The target is a DUF3783 domain-containing protein from Oscillospiraceae.

Target sequence: MPKQTLLLYDPHGAPWVPKLRQMCAIQGLRLRTVEDADLGRPVAALAEGLRPAGEVQPFPPIPEPVLVFCSVGSQQLDRLLQALRKMEVPRTCLKAVLTQSNAQWPFYTLYEELSREREAMPG

Starting minibinder sequence: EEEEEDEEEEIYEKIRREYMRKLARKLEKLPEDASEKEIKAIVREILRALAKELAKVMGVPYDEDGWMPVMIEQYADRYLRRRRRRRRRRRRR

Computed backbone of the complex, before any changes:
Amino acid sequence: MPKQTLLLYDPHGAPWVPKLRQMCAIQGLRLRTVEDADLGRPVAALAEGLRPAGEVQPFPPIPEPVLVFCSVGSQQLDRLLQALRKMEVPRTCLKAVLTQSNAQWPFYTLYEELSREREAMPG
Amino acid sequence: EEEEEDEEEEIYEKIRREYMRKLARKLEKLPEDASEKEIKAIVREILRALAKELAKVMGVPYDEDGWMPVMIEQYADRYLRRRRRRRRRRRRR
């Protein structure tokens, strides 16, 4: 059974990240950071800590934090989201769940989709 | 840096598992009619001890603001659901 994991991309050192780390450790939610050099790696590979040597497609830096929940059950996710709101993580912070459909996307591609979705407002 | 992060996470998880074992032992000793308040008090005691130990290991100030109440509810609810299932299987009213 894969271990529940949170992927964190935090380009500017958001002030809520230290409290997030503490919450993850208590919850048994493994925290893995995503670096600029890894933005071309598949999301599923990053969730498992896999960074094979060799060529990685380059992408520009992402300008904001991104959270990706991996192998987290729906009830657990609801409680985590509730905790995040109480920890002052902004409501607009980009959040996603690792799915079968996005598992092989480069991390950057997932960010683009999240950003597009957030900007898409009903008319 | 990635290898250091994985090593730190293993340390945190080892500590968490020790406290979860302690929590399980304390809850196991409760009578079957223990109140929700009694259950939450034990969960709070253990989660606070765990949080303080983790903050020390992480080198940061202890801070339970925002997330501790959510965690207490989560662990207490998990225990209460298990107890309800045991009661239904063991006894018919």

All structures and outcomes here are computed rather than measured, with each mutation judged at the predicted binding interface.

## Round 1: Position 16

What does Arg16Gln do in the binder's first helix?

Prediction: It outperforms the starting design in silico and becomes the reference. Arg16 lies against the target's Ile26 and Gly28, where a helix ends. Gln16 rests against Gln27 and Gly28 and hydrogen-bonds to the Ile26 backbone. Helix ends often expose carbonyls that an amide can satisfy, which may help in this design.

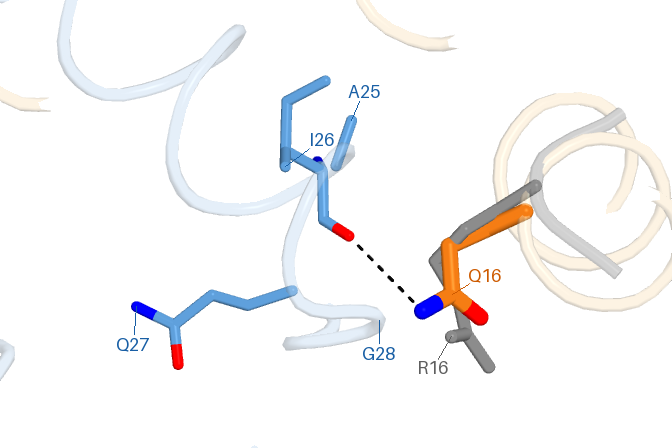
Arg16Gln beside target Ile26, Gln27 and Gly28, with the old side chain gray, the new one orange and target residues blue. Dashes in these pictures mark polar contacts in a single prediction; a bond that most other predictions lack is treated as absent in the text.

## Round 2: Positions 12, 16 and 70

How does Tyr12Phe/Gln16Tyr/Val70Glu compare with the reference?

Prediction: The predicted effect is negative. Binder Phe12 keeps tyrosine's contact with target Ala25, and Glu70, in the third helix, adds salt bridges to target Arg79 and Lys86. Tyr16 still covers the target's helix end but lacks the hydrogen bond to Ile26. Any of the mutations could be responsible, and the new charge pairs do not rescue the set.

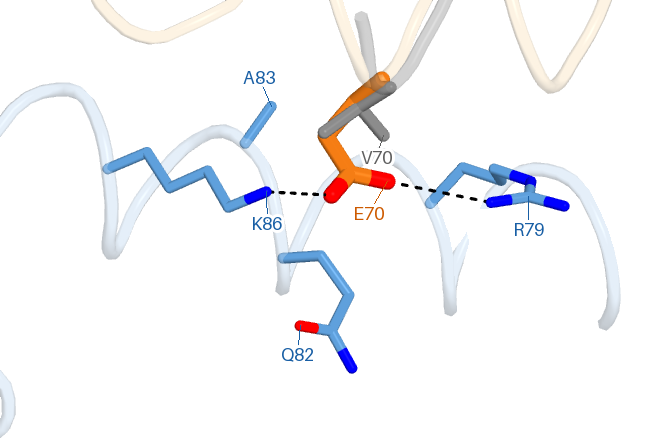
Val70Glu with target Arg79, Gln82, Ala83 and Lys86.

## Round 3: Positions 13, 16 and 65

What happens with Glu13Arg/Gln16Tyr/Asp65Glu?

Prediction: Predicted binding is far weaker. The complex cannot be modelled reliably, so the new contacts are unknown. In the reference, binder Glu13 pairs with target Lys3, Gln16 bonds to the Ile26 backbone, and Asp65 pairs with Lys19. Putting arginine near Lys3 could turn attraction into repulsion, though that mutation is not isolated.

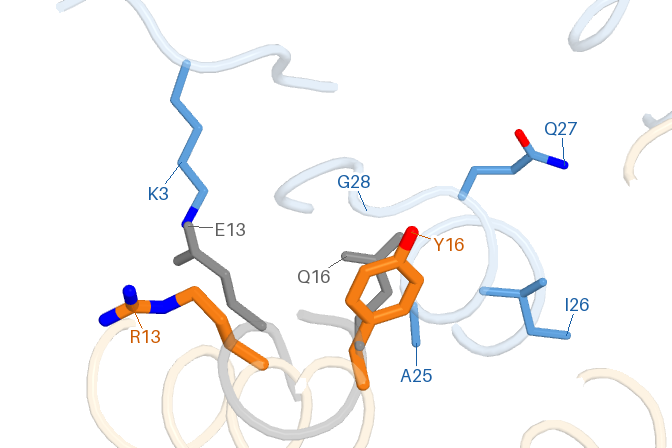
Gln16Tyr and Glu13Arg with target Lys3, Ile26, Gln27 and Gly28.

## Round 4: Positions 9, 55 and 75

How does the binder take Glu9Asp/Ala55Phe/Tyr75His?

Prediction: It underperforms in silico by a wide margin. The shorter Asp9 still touches target Arg30 but loses Leu31 and the hydrogen bond to its backbone. His75 gives up tyrosine's bond to the target's Ile26 backbone, while Phe55, in the second helix, presses against target Gln22. The binder also settles differently, so lost reach and added bulk are both plausible causes.

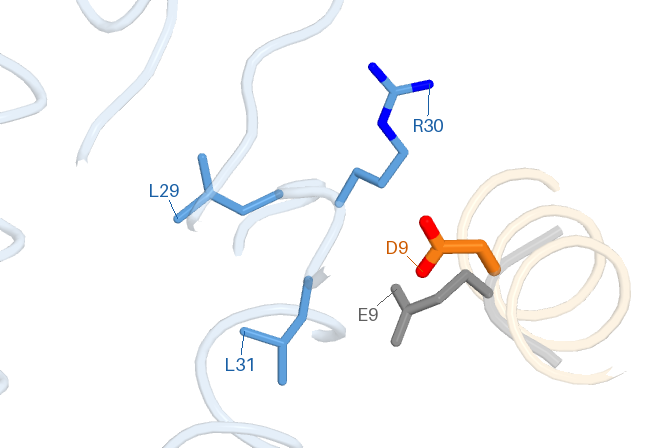
Glu9Asp with target Leu29, Arg30 and Leu31.

## Round 5: Positions 9, 74 and 75

What is the effect of Glu9Phe/Gln74Met/Tyr75Phe?

Prediction: Predicted binding is stronger, and this design becomes the reference, with Gln16 retained. Binder Phe9 trades the hydrogen bond to target Leu31 for a place against Lys3, Gly28 and Arg30. Met74 gives up a bond to target Gln27 and lies along Gln27, Gln76 and Arg79. Phe75 loses its bond to target Ile26 and only grazes the surface.

Long polar side chains have hydrocarbon stems that nonpolar groups can cover. That may explain the gain, but it belongs to the mutations as a set.

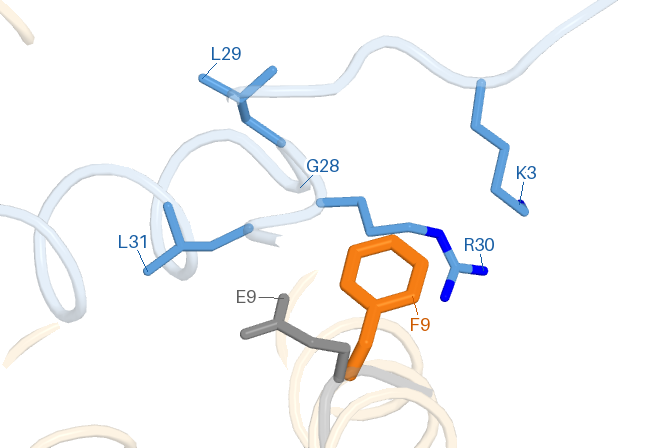
Glu9Phe with target Lys3, Gly28, Arg30 and Leu31.

## Round 6: Position 16

What does a shorter amide, Gln16Asn, do?

Prediction: The variant underperforms the reference in silico. Binder Asn16 hydrogen-bonds to the backbone of target Ala25 and Ile26, but loses glutamine's close fit against Ile26, Gln27 and Gly28. Reaching across this surface appears to matter more than extra hydrogen bonding.

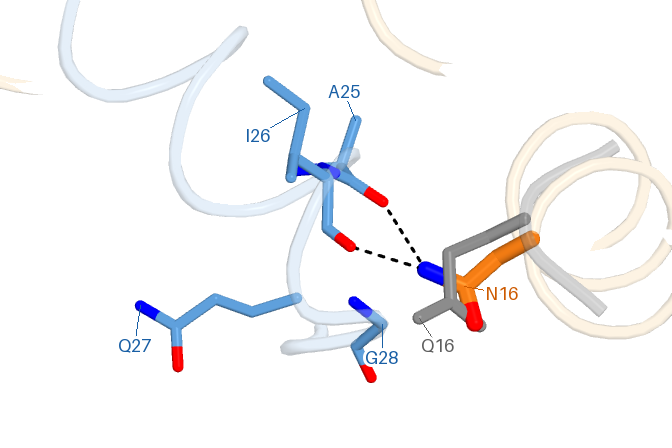
Gln16Asn with target Ala25, Ile26, Gln27 and Gly28.

## Round 7: Positions 51, 55 and 70

How does Ala51Tyr/Ala55Leu/Val70Ile fare?

Prediction: The predicted effect is strongly negative. Binder Tyr51 touches target Ile26, as alanine did, and Leu55 makes fuller contact with Gln22. Ile70 leaves valine's site on target Arg79, Gln82 and Ala83 for Lys86, and binder Gln16 loses its snug fit. Together, the larger side chains may keep the helices from seating properly.

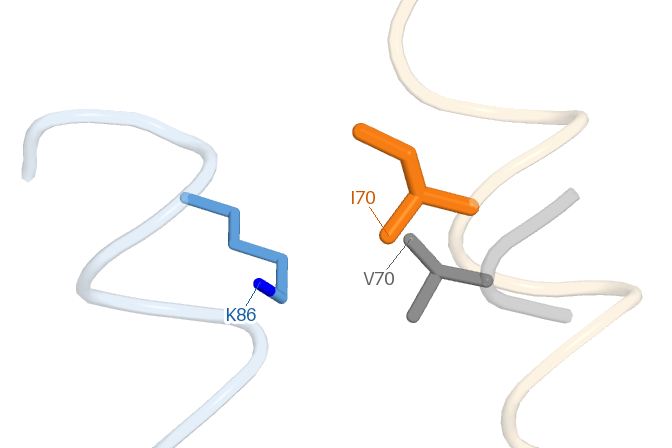
Val70Ile near target Lys86, with the old binder superimposed on the new pose.

## Round 8: Position 51

What about Ala51Gln on its own?

Prediction: Predicted binding is about the same, so the reference stays. Binder Gln51 touches target Ile26 just as alanine does. The position evidently has room for a longer, flexible side chain, but the amide finds no hydrogen-bond partner on the target.

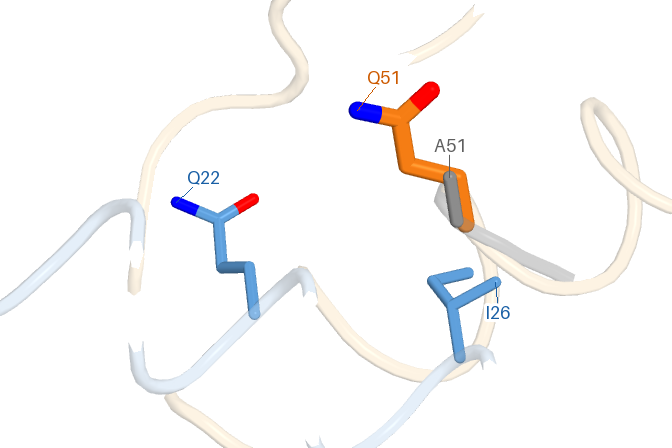
Ala51Gln with target Gln22 and Ile26.

## Round 9: Position 64

Does Glu64Asp, in a binder loop, make a difference?

Prediction: The predicted effect is neutral. Neither side chain holds a lasting contact with the target, and the charge is preserved, so the interface has little to respond to.

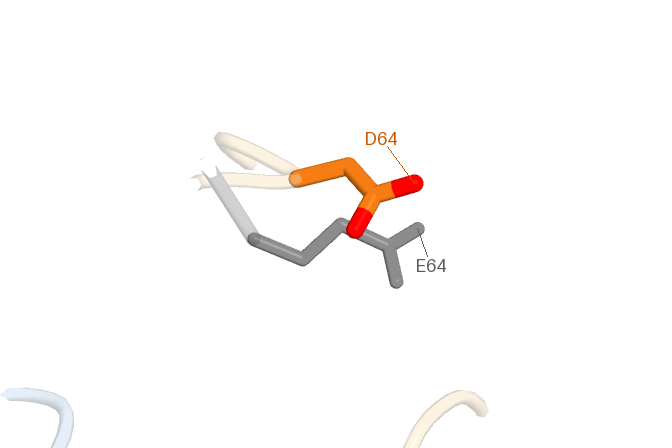
Glu64Asp, with no target residue close enough to draw.

## Round 10: Positions 17, 78 and 81

What comes of Arg17Gln/Arg78Ala/Arg81Asp?

Prediction: It performs on a par with the reference in silico. Binder position 17 stays off the interface, Ala78 now touches target Arg79, and Asp81 swaps a hydrogen bond to target Gln75 for a salt bridge with Arg79. Meanwhile, binder Phe9 and Gln16 lose some contact, so gains and losses may cancel.

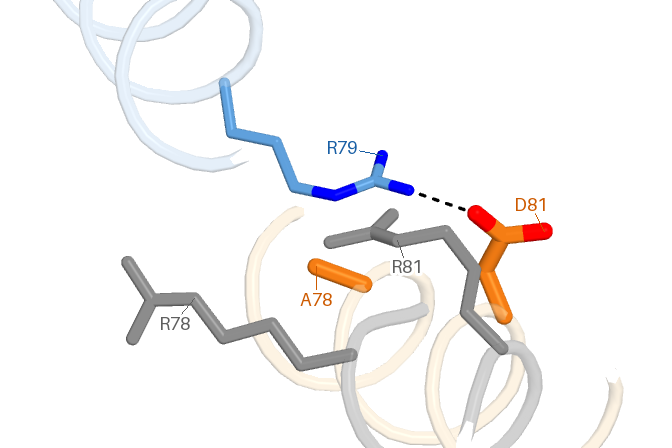
Arg81Asp and Arg78Ala near target Arg79, with the old binder superimposed on the new pose.

## Round 11: Position 55

What does Ala55Leu do alone?

Prediction: Predicted binding is essentially unchanged. Binder Leu55 leans on target Gln22, which alanine only brushes, but the binder repositions and its Val60 loses that same residue. Leucine by itself therefore does not account for round 7, which points to Ala51Tyr, Val70Ile or the combination.

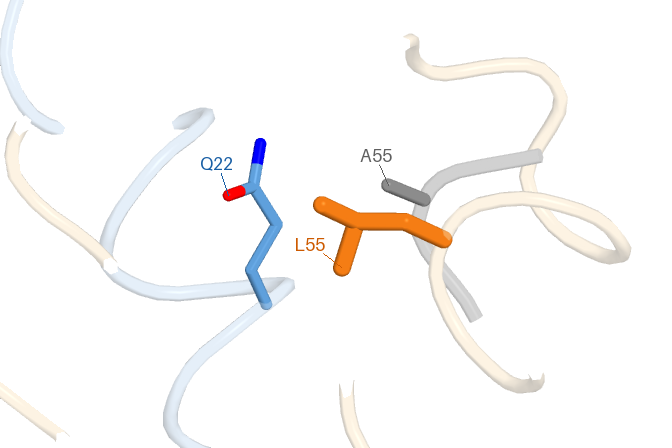
Ala55Leu beside target Gln22.

## Round 12: Positions 60, 64 and 78

How does Val60Asp/Glu64Asp/Arg78Ala compare?

Prediction: It matches the reference in silico. Binder Val60 sits against target Gln22, whereas Asp60 only skims Pro18 and Gln22. A new hydrogen bond from the binder's Pro61 backbone to Gln22 may compensate. Positions 64 and 78 stay clear of the target before and after.

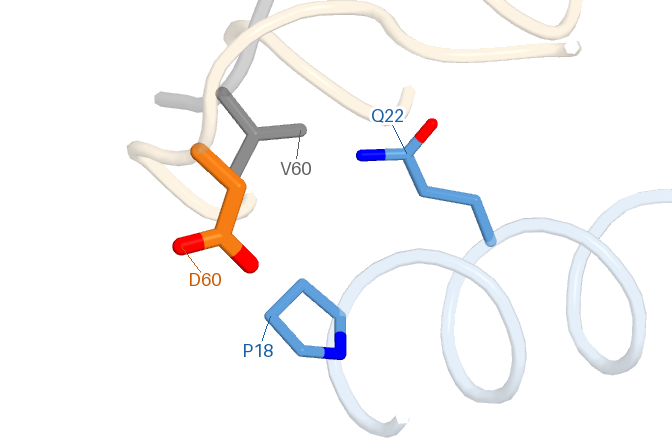
Val60Asp with target Pro18 and Gln22.

## Round 13: Position 3

Does Glu3Ser, near the binder's N-terminus, matter?

Prediction: The predicted effect is negligible. Neither glutamate nor serine engages the target consistently, which suggests that this charge contributes little to the interface.

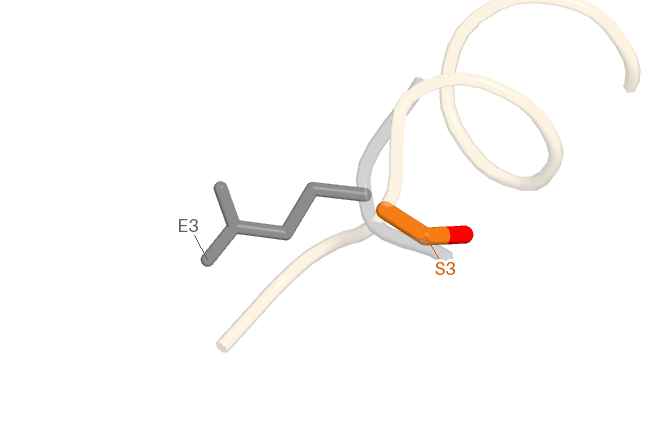
Glu3Ser, with no target residue near enough to show.

## Round 14: Positions 5, 16 and 73

What follows from Glu5Arg/Gln16Lys/Glu73Gln?

Prediction: Predicted binding is weaker. Binder Glu5 hydrogen-bonds to both the backbone and side chain of target Thr33, while Arg5 loses that hold and merely brushes Arg32. Lys16 keeps the bond to target Ile26 but leaves Gln27 and Gly28, and Gln73 loses a faint contact with Arg79. Each mutation makes the binder more positive, probably a poor match for this basic surface, though their shares are unknown.

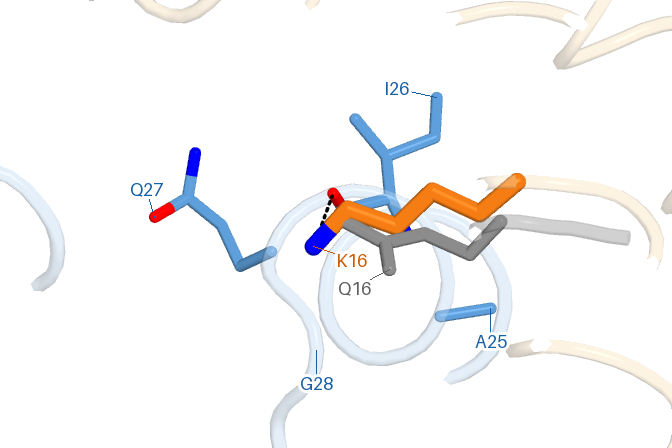
Gln16Lys with target Ala25, Ile26, Gln27 and Gly28.

## Round 15: Position 74

How does an aromatic ring fare in Met74Tyr?

Prediction: The variant ties with the reference in silico. Binder Tyr74 keeps methionine's contacts with target Gln76 and Arg79 but lets go of Gln27. A ring or a flexible chain seems able to cover this patch equally well.

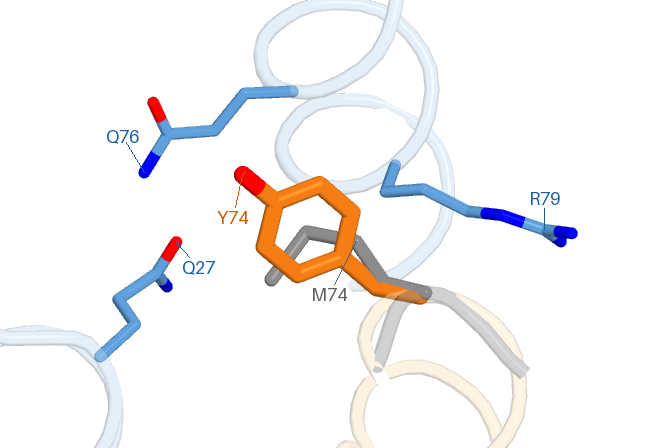
Met74Tyr with target Gln27, Gln76 and Arg79.

## Round 16: Position 13

What does Glu13Asp do?

Prediction: Predicted binding holds steady. Binder Asp13 preserves the salt bridge to target Lys3, whose flexible side chain can presumably accommodate a shorter acidic partner.

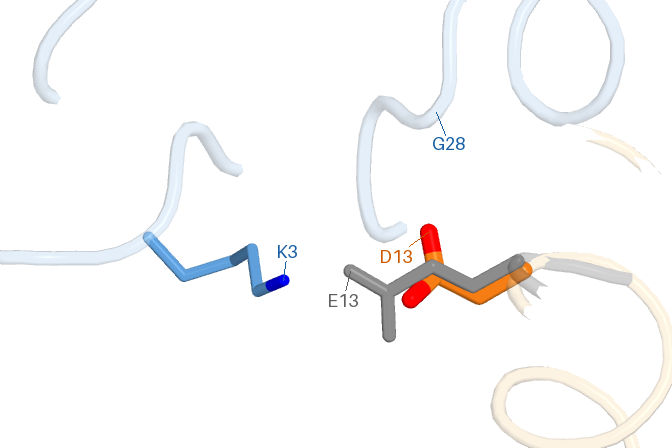
Glu13Asp with target Lys3 and Gly28.

## Round 17: Position 75

What happens when Phe75Tyr restores the starting residue?

Prediction: The predicted effect is neutral. Both rings only graze target Ile26 and Gln27, and tyrosine's earlier hydrogen bond does not return. This suggests that the gain in round 5 owes more to binder Phe9, Met74 or both.

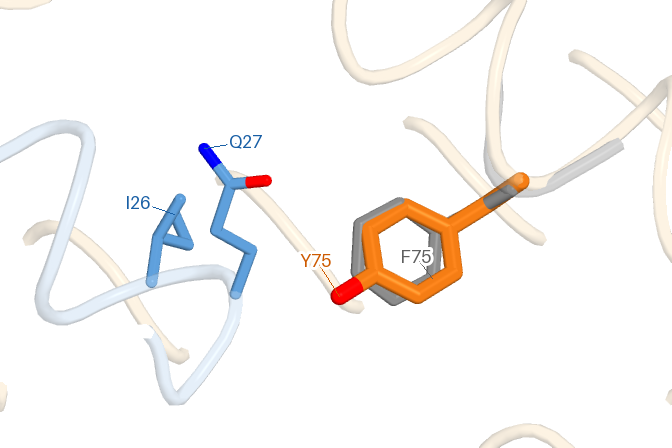
Phe75Tyr with target Ile26 and Gln27.

## Round 18: Position 16

And what of the reversion Gln16Arg?

Prediction: It keeps level with the reference in silico. Binder Arg16 loses the backbone hydrogen bond but covers target Ile26, Gly28 and Gln27, the last of which it missed in the starting design. Glutamine's advantage in round 1 thus seems to depend on its surroundings, and the bond is dispensable here.

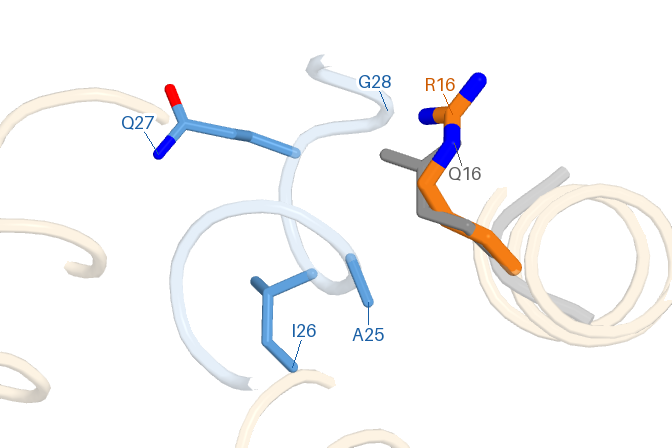
Gln16Arg with target Ala25, Ile26, Gln27 and Gly28.

## Round 19: Position 71

How does Met71Trp fare in the binder's third helix?

Prediction: The predicted effect is negative. Trp71 keeps methionine's contacts with target Met23 and Gln27 and reaches Arg79 and Leu80 too. However, nearby binder Trp67 loses target Gln22 and Ala83, and Asp6 loses its salt bridge to Arg30. The rigid ring may win its extra contact at the expense of the surrounding fit.

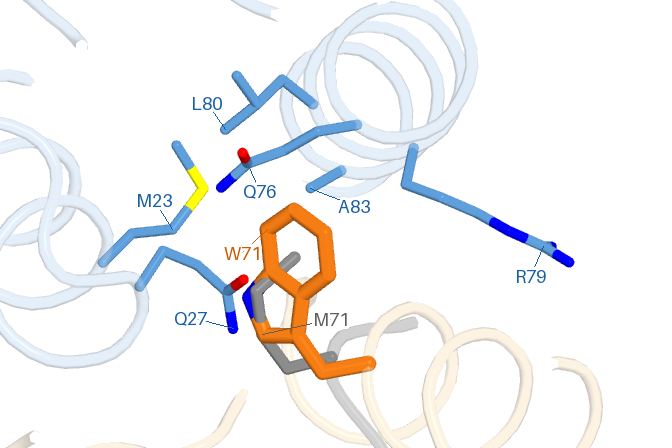
Met71Trp with target Met23, Gln27, Arg79 and Leu80.

## What the predictions favor

The best design overall is the round 5 reference, Glu9Phe/Arg16Gln/Gln74Met/Tyr75Phe. It far outperforms the starting design in silico, and its interface is modelled with confidence.

Final sequence: EEEEEDEEFEIYEKIQREYMRKLARKLEKLPEDASEKEIKAIVREILRALAKELAKVMGVPYDEDGWMPVMIEMFADRYLRRRRRRRRRRRRR

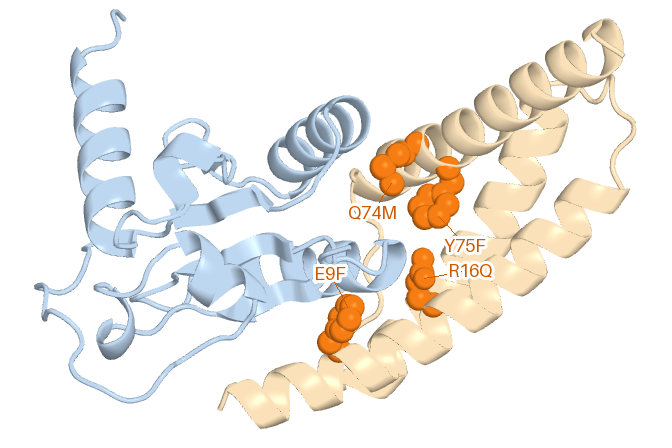
The final complex, with the target pale blue, the binder pale orange and side chains that differ from the start as orange spheres.

The predictions favor a nonpolar core around target Met23 and Ile26, supplied by binder Leu50, Ala51, Leu54, Trp67 and Met71, with Val70 against target Ala83. Leu50, Leu54 and Trp67 are never mutated, so their importance is inferred from contacts alone. Beside this core, the models favor Phe9 against target Lys3 and Arg30 together with methionine or tyrosine at 74 along Gln76 and Arg79. Position 16 suits glutamine or arginine, long enough to span target Ile26 to Gly28.

Around the edge, the favored design meets the target's basic residues with acids: Asp6 for Arg30 and Arg32, glutamate or aspartate at 13 for Lys3, Asp63 and Asp65 for Lys19, and Asp77 for Arg79. Binder Glu5 holds target Thr33 through hydrogen bonds.

The predictions argue against asparagine at binder position 16 and tryptophan at 71. Less certainly, since these come only in combinations, they disfavor positive charge at 5 or 13, tyrosine or lysine at 16, and enlarging 51, 55 and 70 together. An added contact appears worth having only if the surrounding ones stay in place.